The target is a DUF4189 domain-containing protein from Xanthomonas, possibly just one domain of it.

Target sequence: MPPDQSAQQQASRPLGKWIKTWGAVAMGEVGLARDYGVSTGKLSKKEAEQDALARCSKNGAANCQVGLAYFNQCVAVGEPQVEGRPDLMGTVSFNGEGSLEKAISSAQAGCEKKNPQNSCKVIYKACTDQVFKKF

Starting nanobody, numbered sequentially along the chain: EVQLVESGGGLVQPGGSLRLSCAASGSIISKFIMAWYRQAPGKGRELVAGIDYDGVTIYADSVKGRFTISRDNAKNTLYLQMNSLRPEDTAVYYCAFRDKIISPTKNDPYWGQGTLVTVSS

Predicted complex (target, then binder):
């Protein structure tokens, strides 16, 4: 009994696909200053966080910790200022949003809310990119 | 609970000196980044001097060469030696210290209540 045979012509295969990615921002200390490690374009949350921590530590920063991990969106970091320098006692704001402009405004506003005696500066802004992966 | 008490403020003539103290209780100070801030009437708070747990110091440009931050771990006390005082140094002085970063989104400092320094003829 011959098997049922259909020659199926599959639809053409795509060459690959666009993959949404993770980013992260880590913060640590070098003496009295803050320093940051940033990561983008990672395929998992854990990889993005580990890369950001490694980059933070590579610059000699101590006590590096993740401030924010973000997926297929934008981020901005607001840093309180005193006398044109980072405020050692201020609280850094990490904000993720669907657009860069909204991330920037949220980081500014969030920083000002946390630090009512300070001016604030957006010191980092980025969006994740999608990456193309071949099959 | 960490508490900070400043002392040593007062009235002094231009060119004079004062030493401010910030006595801490509830934790040992050697584990903190510590700083002095000041706030003049009608003005914002500004950083004066800072010292980290390794003893590295920084100073605002307006006080470099005149002020010295130091600490005494045995007495659990932070100091600010203020020399060559000027009328523009008149302010309420606050000590503050911050634990190492455990959560970058929430690392609130401890603040003292302030001590007034007035530099006037």
């Amino acid at each position: 009994m011959p098997p049922d045979q259909s020659a199926q012509q599959q639809a053409s295969r795509p060459l690959g696909k666009w993959i949404k990615t993770w980013g992260a921002v880590a913060m640590g200390e070098v003496g009295l200053a803050r320093d940051y490690g940033v990561s983008t374009g990672k395929l998992s949350k854990k990889e993005a966080e580990q890369d950001a921590l490694a980059r933070c530590s590579k610059n000699g920063a101590a006590n590096c910790q993740v401030g924010l991990a973000y997926f297929n969106q934008c981020v901005a970091v607001g840093e309180p200022q005193v006398e044109g320098r980072p405020d050692l006692m201020g609280t850094v704001s990490f904000n993720g949003e669907g657009s860069l402009e909204k991330a920037i405004s949220s980081a500014q506003a969030g920083c000002e809310k946390k630090n009512p005696q300070n001016s604030c500066k957006v010191i980092y802004k980025a969006c994740t990119d999608q990456v193309f992966k071949k099959f | 609970e960490v508490q900070l008490v400043e002392s040593g403020g007062g009235l002094v003539q231009p060119g004079g000196s004062l030493r401010l103290s910030c006595a801490a209780s509830g934790s040992i100070i050697s584990k903190f980044i510590m700083a002095w801030y000041r706030q003049a009437p009608g003005k914002g708070r500004e950083l004066v001097a800072g010292i980290d747990y390794d003893g590295v110091t920084i100073y605002a440009d307006s006080v470099k060469g005149r002020f010295t931050i130091s600490r005494d771990n045995a007495k659990n006390t932070l100091y600010l030696q203020m020399n060559s005082l000027r009328p523009e140094d008149t302010a309420v002085y606050y000590c503050a210290f911050r634990d190492k970063i455990i959560s970058p989104t929430k690392n609130d400092p401890y603040w003292g209540q302030g001590t007034l320094v007035t530099v006037s003829s």

All structures and binding outcomes here are predictions from modeled complexes, not measurements.

## Round 1

With I51M and K100V in place, the target is predicted to be engaged far worse than by the reference, the best design so far (here, the starting nanobody). I51 in CDR2 only grazes the target's L32, and K100 in CDR3 its E29 and N63. The variant cannot be placed confidently, and such faint contacts don't explain the drop.

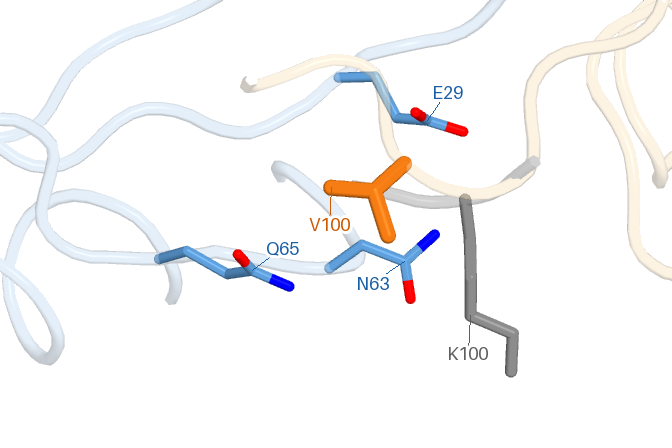
K100V near the target's E29, N63 and Q65, with the old side chain gray, the new one orange and target residues blue. Throughout, dashed lines are the polar contacts of just the one model drawn; the text follows the consensus of the predictions, so the two can differ.

## Round 2

The replacements I58P, A96T and S103G are predicted to reduce affinity. In the reference, I58 rests on the target's L32, A96 sits against its M89, and S103 makes a backbone hydrogen bond to its Q65. No reliable pose emerges. Proline may distort the backbone, threonine may crowd M89, or glycine may loosen CDR3.

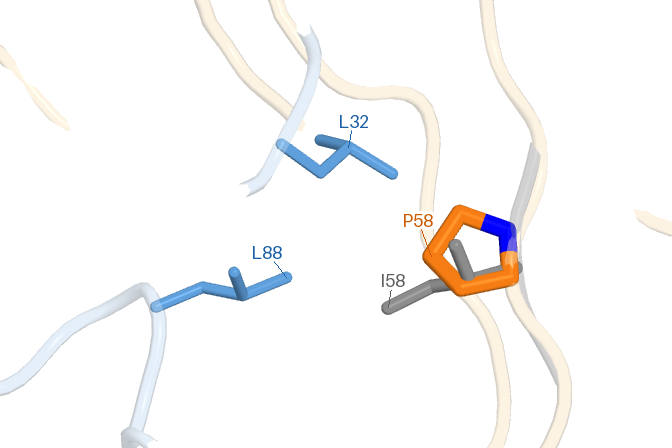
I58P, laid onto the reference pose, near the target's L32 and L88.

## Round 3

For binding, Y53F with N107K is predicted to be detrimental. Y53 in CDR2 brushes the target's E29 and N63, and N107 in CDR3 its T91. The replacements remove a hydroxyl and add a positive charge, but with light contacts beforehand and an uncertain pose afterward, the cause stays open.

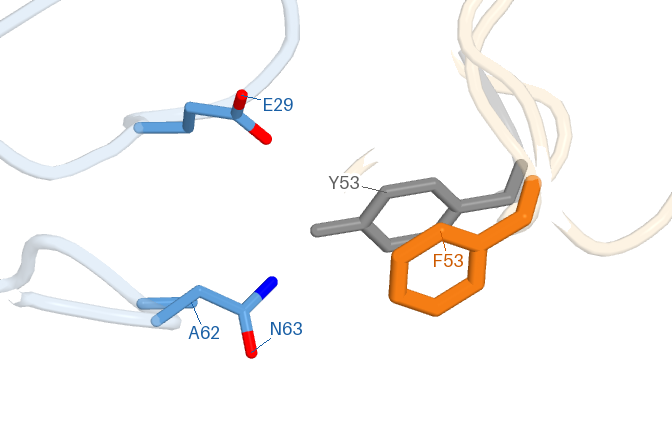
Y53F near the target's E29, A62 and N63.

## Round 4

Carrying G50Q, D52E and T105R, the nanobody is expected to engage the target less well than the reference does. In CDR2, G50 skims the target's L32 and D52 packs against it, while T105 in CDR3 lies on the target's G67. Every replacement is larger, so crowding is plausible, though there is no dependable pose to confirm it.

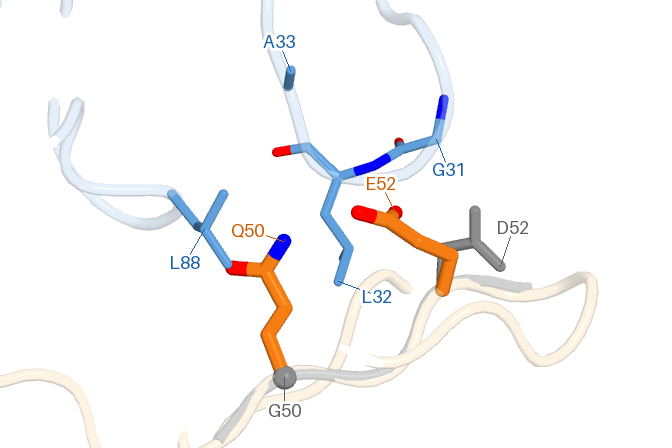
D52E and G50Q, laid onto the reference pose, near the target's G31, L32, A33 and L88.

## Round 5

R98Q, S103R and P104Y together lower predicted affinity. R98 in CDR3 forms a salt bridge with the target's E29, hydrogen-bonds to its L88 backbone and leans on its M89, despite the like charge of its R34 nearby. P104 nestles against the target's M27, Q65, V66, G67 and F94, next to the backbone bond made by S103. The variant has no clear placement. Glutamine cannot keep the salt bridge, and the other replacements may be too bulky.

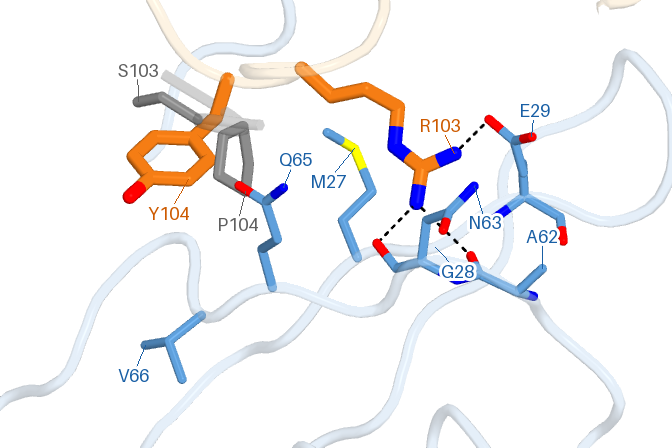
P104Y and S103R near the target's M27, E29, N63, Q65 and V66.

## Round 6

The combination of A35T, R98I and P104N is predicted to be very harmful to binding. A35 in CDR1 hardly reaches the target's M89, so suspicion falls more on the CDR3 replacements. Isoleucine has no charge to offer the target's E29, and asparagine trades a compact nonpolar ring for a polar group. Without a trustworthy pose, both explanations remain inferences.

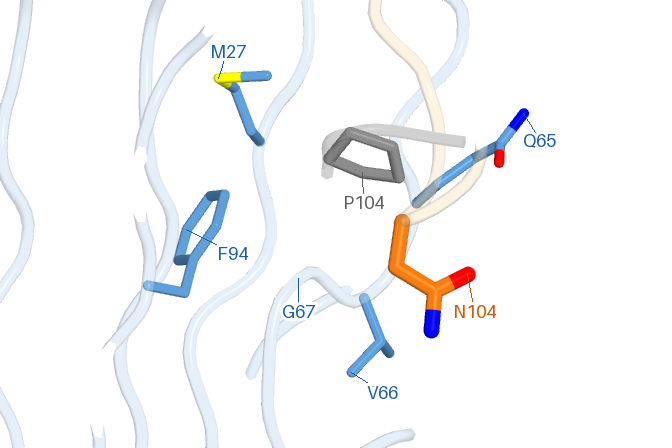
P104N, laid onto the reference pose, near the target's M27, Q65, V66, G67 and F94.

## Round 7

With R98Y, I101V and I102Y, modeled engagement falls far below the reference. I101 packs on the target's M27 and E29, and both I101 and I102 make backbone hydrogen bonds to its Q65. The binding mode becomes uncertain. Valine shortens the reach at 101 and tyrosine adds bulk at 102, but the recurring suspect is the lost arginine.

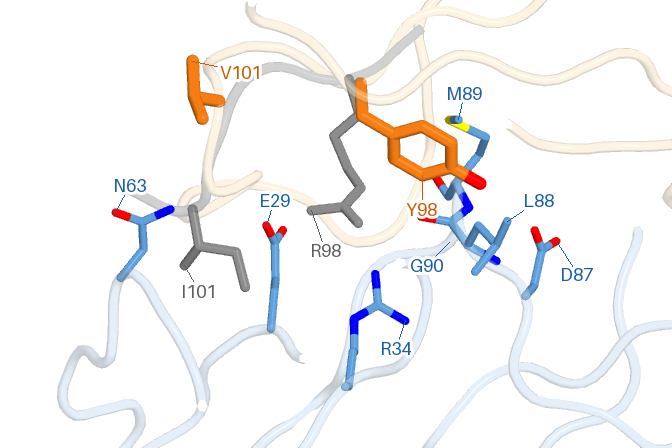
R98Y and I101V, laid onto the reference pose, near the target's E29, R34, N63, L88 and M89.

## Round 8

I33L with F97W is predicted to be affinity-neutral, so the reference stays. Leucine in CDR1 keeps the contact with the target's L32 and adds its M89, while tryptophan, like F97, only skirts M89. Further along CDR3, I102 loses its backbone bond to the target's Q65 and P104 its packing on V66. The gain and losses may cancel.

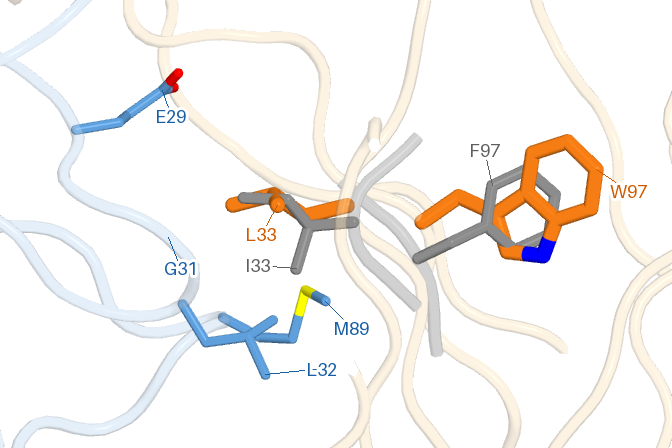
I33L and F97W near the target's E29, G31, L32 and M89.

## Round 9

For binding, D52N with T105G is predicted to be highly beneficial, and this variant becomes the reference. N52 still packs on the target's L32 and now hydrogen-bonds to its G31 backbone. G105 gives up threonine's contact with the target's G67 and makes a backbone bond to its K114. Elsewhere, I33 gains packing on the target's M89 as W111 loses it, and D108 bonds to the target's T91.

Asparagine keeps aspartate's size, drops the charge and can donate a hydrogen bond, which may suit this spot better than the longer glutamate of round 4. Glycine may let CDR3 settle differently. The two replacements arrive together, so neither can take sole credit.

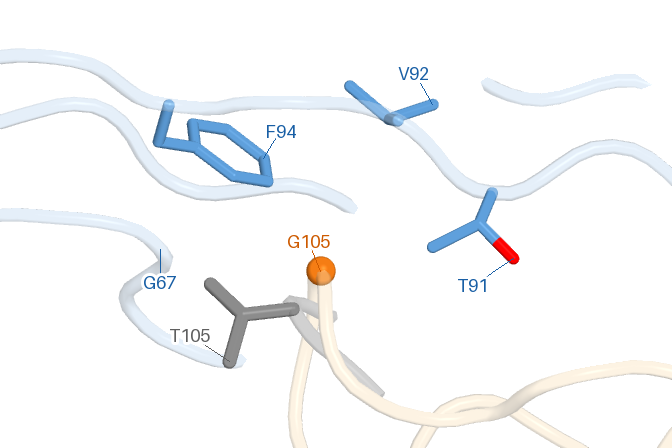
T105G near the target's G67, T91, V92 and F94.

## Round 10

Once I58E, I102T and N107Q are added, the target is predicted to be engaged better than by the reference, and all three are carried forward. E58 lies against the target's L32 as isoleucine did, and position 102 stays at the fringe of its Q65. Q107 swaps a backbone bond to the target's T91 for glancing contacts with its M27, R34, M89 and T91. These contacts offer no clear reason for the gain.

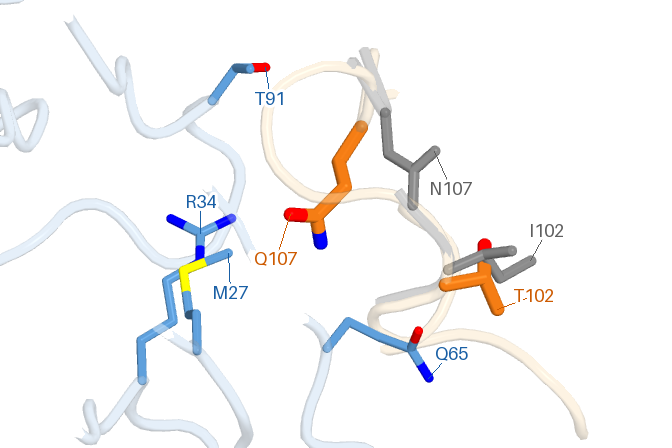
N107Q and I102T near the target's M27, R34, Q65 and T91.

## Round 11

The pair I33F and G105D weakens predicted affinity. I33 rests on the target's E29 in this reference, whereas phenylalanine rests on its L32. Neither G105 nor D105 holds a steady contact here.

R98 loses its salt bridge to the target's E29, Y37 its bond to the target's M89 backbone, and L47 its packing on the target's L88. A new salt bridge from E58 to the target's R85, and bonds from R98 to the target's M89 and G90 backbone, apparently don't compensate.

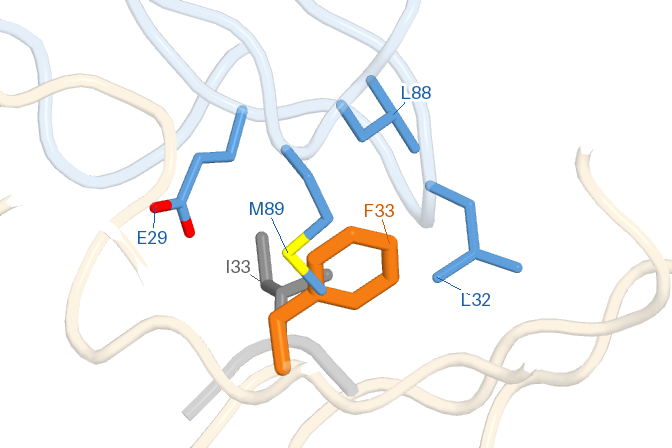
I33F near the target's E29, L32, L88 and M89.

## Round 12

R98W, Q107V and P109L are expected to be severely detrimental to binding. Q107 touches the target only lightly, P109 packs on its M89, and R98 bridges to its E29. The model finds no convincing pose. Tryptophan cannot supply arginine's charge, and leucine may reshape the loop beside M89. Every variant lacking R98 has fared worse, though always with other replacements present.

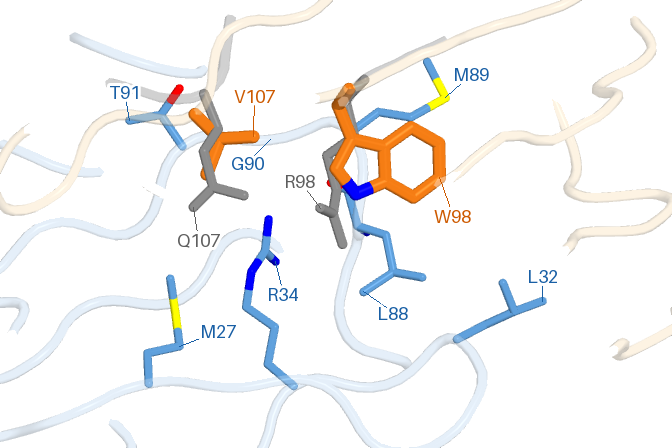
R98W and Q107V near the target's M27, R34, L88, M89 and T91.

## Round 13

With V56L, I101P and T102I in place, predicted engagement is poorer than the reference's. I101 covers the target's M27, G28, E29 and Q65, but proline only brushes its E29, N63 and Q65. The restored I102 takes over packing on M27 and E29 and makes a backbone bond to Q65. L56 in CDR2 presses on the target's G31, which valine merely skimmed, while Y53 loses a hydrogen bond to the target's N63. The new contacts seem an incomplete substitute for the old.

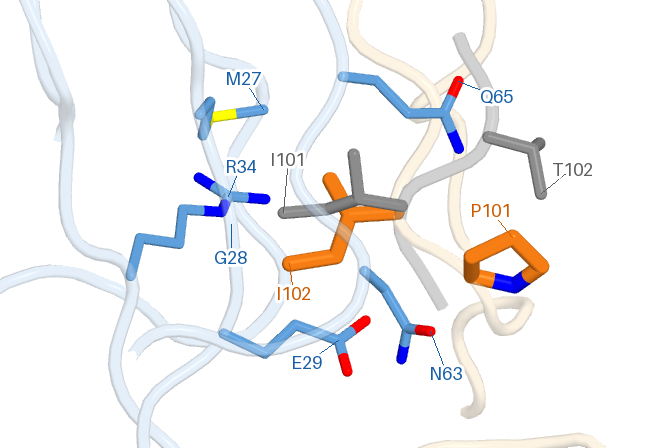
I101P and T102I near the target's M27, G28, E29 and Q65.

## Round 14

K100R with D108K leaves predicted affinity about the same, and neither is kept. Arginine, like lysine, stays at the edge of the target's E29 and N63. D108 grazes the target's T91, and K108 finds no lasting partner. The framework's R45 loses its salt bridge to the target's D87 without an evident net cost.

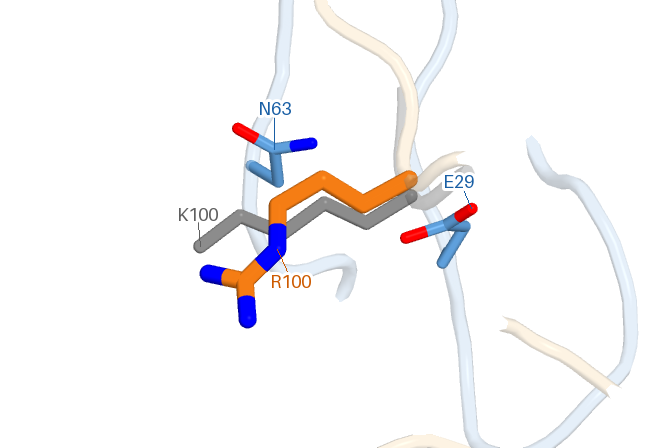
K100R near the target's E29 and N63.

## Round 15

For binding, the set M34S, K100R and I101M is predicted to be unfavorable. Position 34 in CDR1 remains marginal to the target's M89, and R100 now packs on its N63. M101 keeps the target's M27 but loses its G28, E29 and Q65. Since K100R is tolerated in round 14, the reduced packing at 101 is a likelier cause, though M34S could also disturb the nanobody's fold.

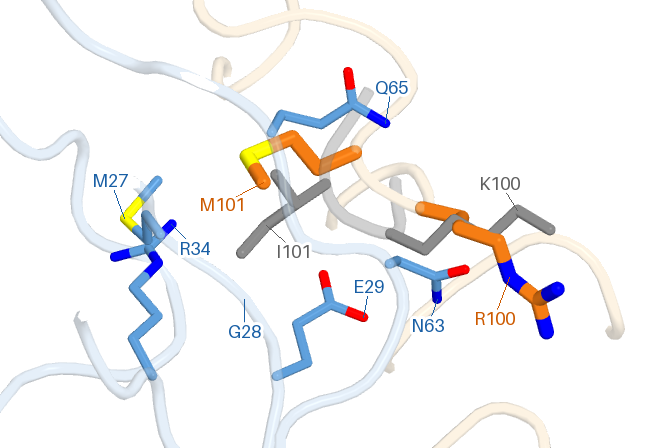
I101M and K100R near the target's M27, G28, E29, N63 and Q65.

## What the target wants

The best design comes from round 10 and carries D52N, I58E, I102T, T105G and N107Q. It is predicted to bind far better than the starting nanobody, with moderate confidence in its interface.

Final sequence: EVQLVESGGGLVQPGGSLRLSCAASGSIISKFIMAWYRQAPGKGRELVAGINYDGVTEYADSVKGRFTISRDNAKNTLYLQMNSLRPEDTAVYYCAFRDKITSPGKQDPYWGQGTLVTVSS

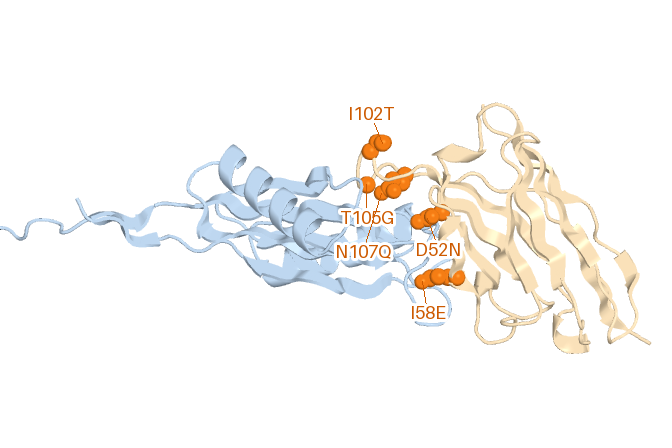
The final complex, with the target pale blue, the binder pale orange and side chains that differ from the start as orange spheres.

In CDR3, the predictions favor arginine at 98 to pair with the target's E29, isoleucine at 101 to cover its M27, G28, E29 and Q65, and proline at 104 against its Q65, G67 and F94. Glycine at 105, threonine at 102 and glutamine at 107 accompany the gains without clear individual roles.

In CDR2, they favor a small neutral amide at 52, bonding to the target's G31 backbone. Y53 offers hydrogen bonds to the target's E29 and N63, and glutamate at 58 is accommodated against its L32.

The target's D87, L88 and M89 loop meets the framework's Y37, R45 and L47, with compact A96 and P109 also resting on M89.

The predictions argue against removing the charge at 98, replacing I101 or P104, or adding bulk at 50, 52 and 105. Every round combines replacements, so these preferences are inferred from patterns and are not isolated effects.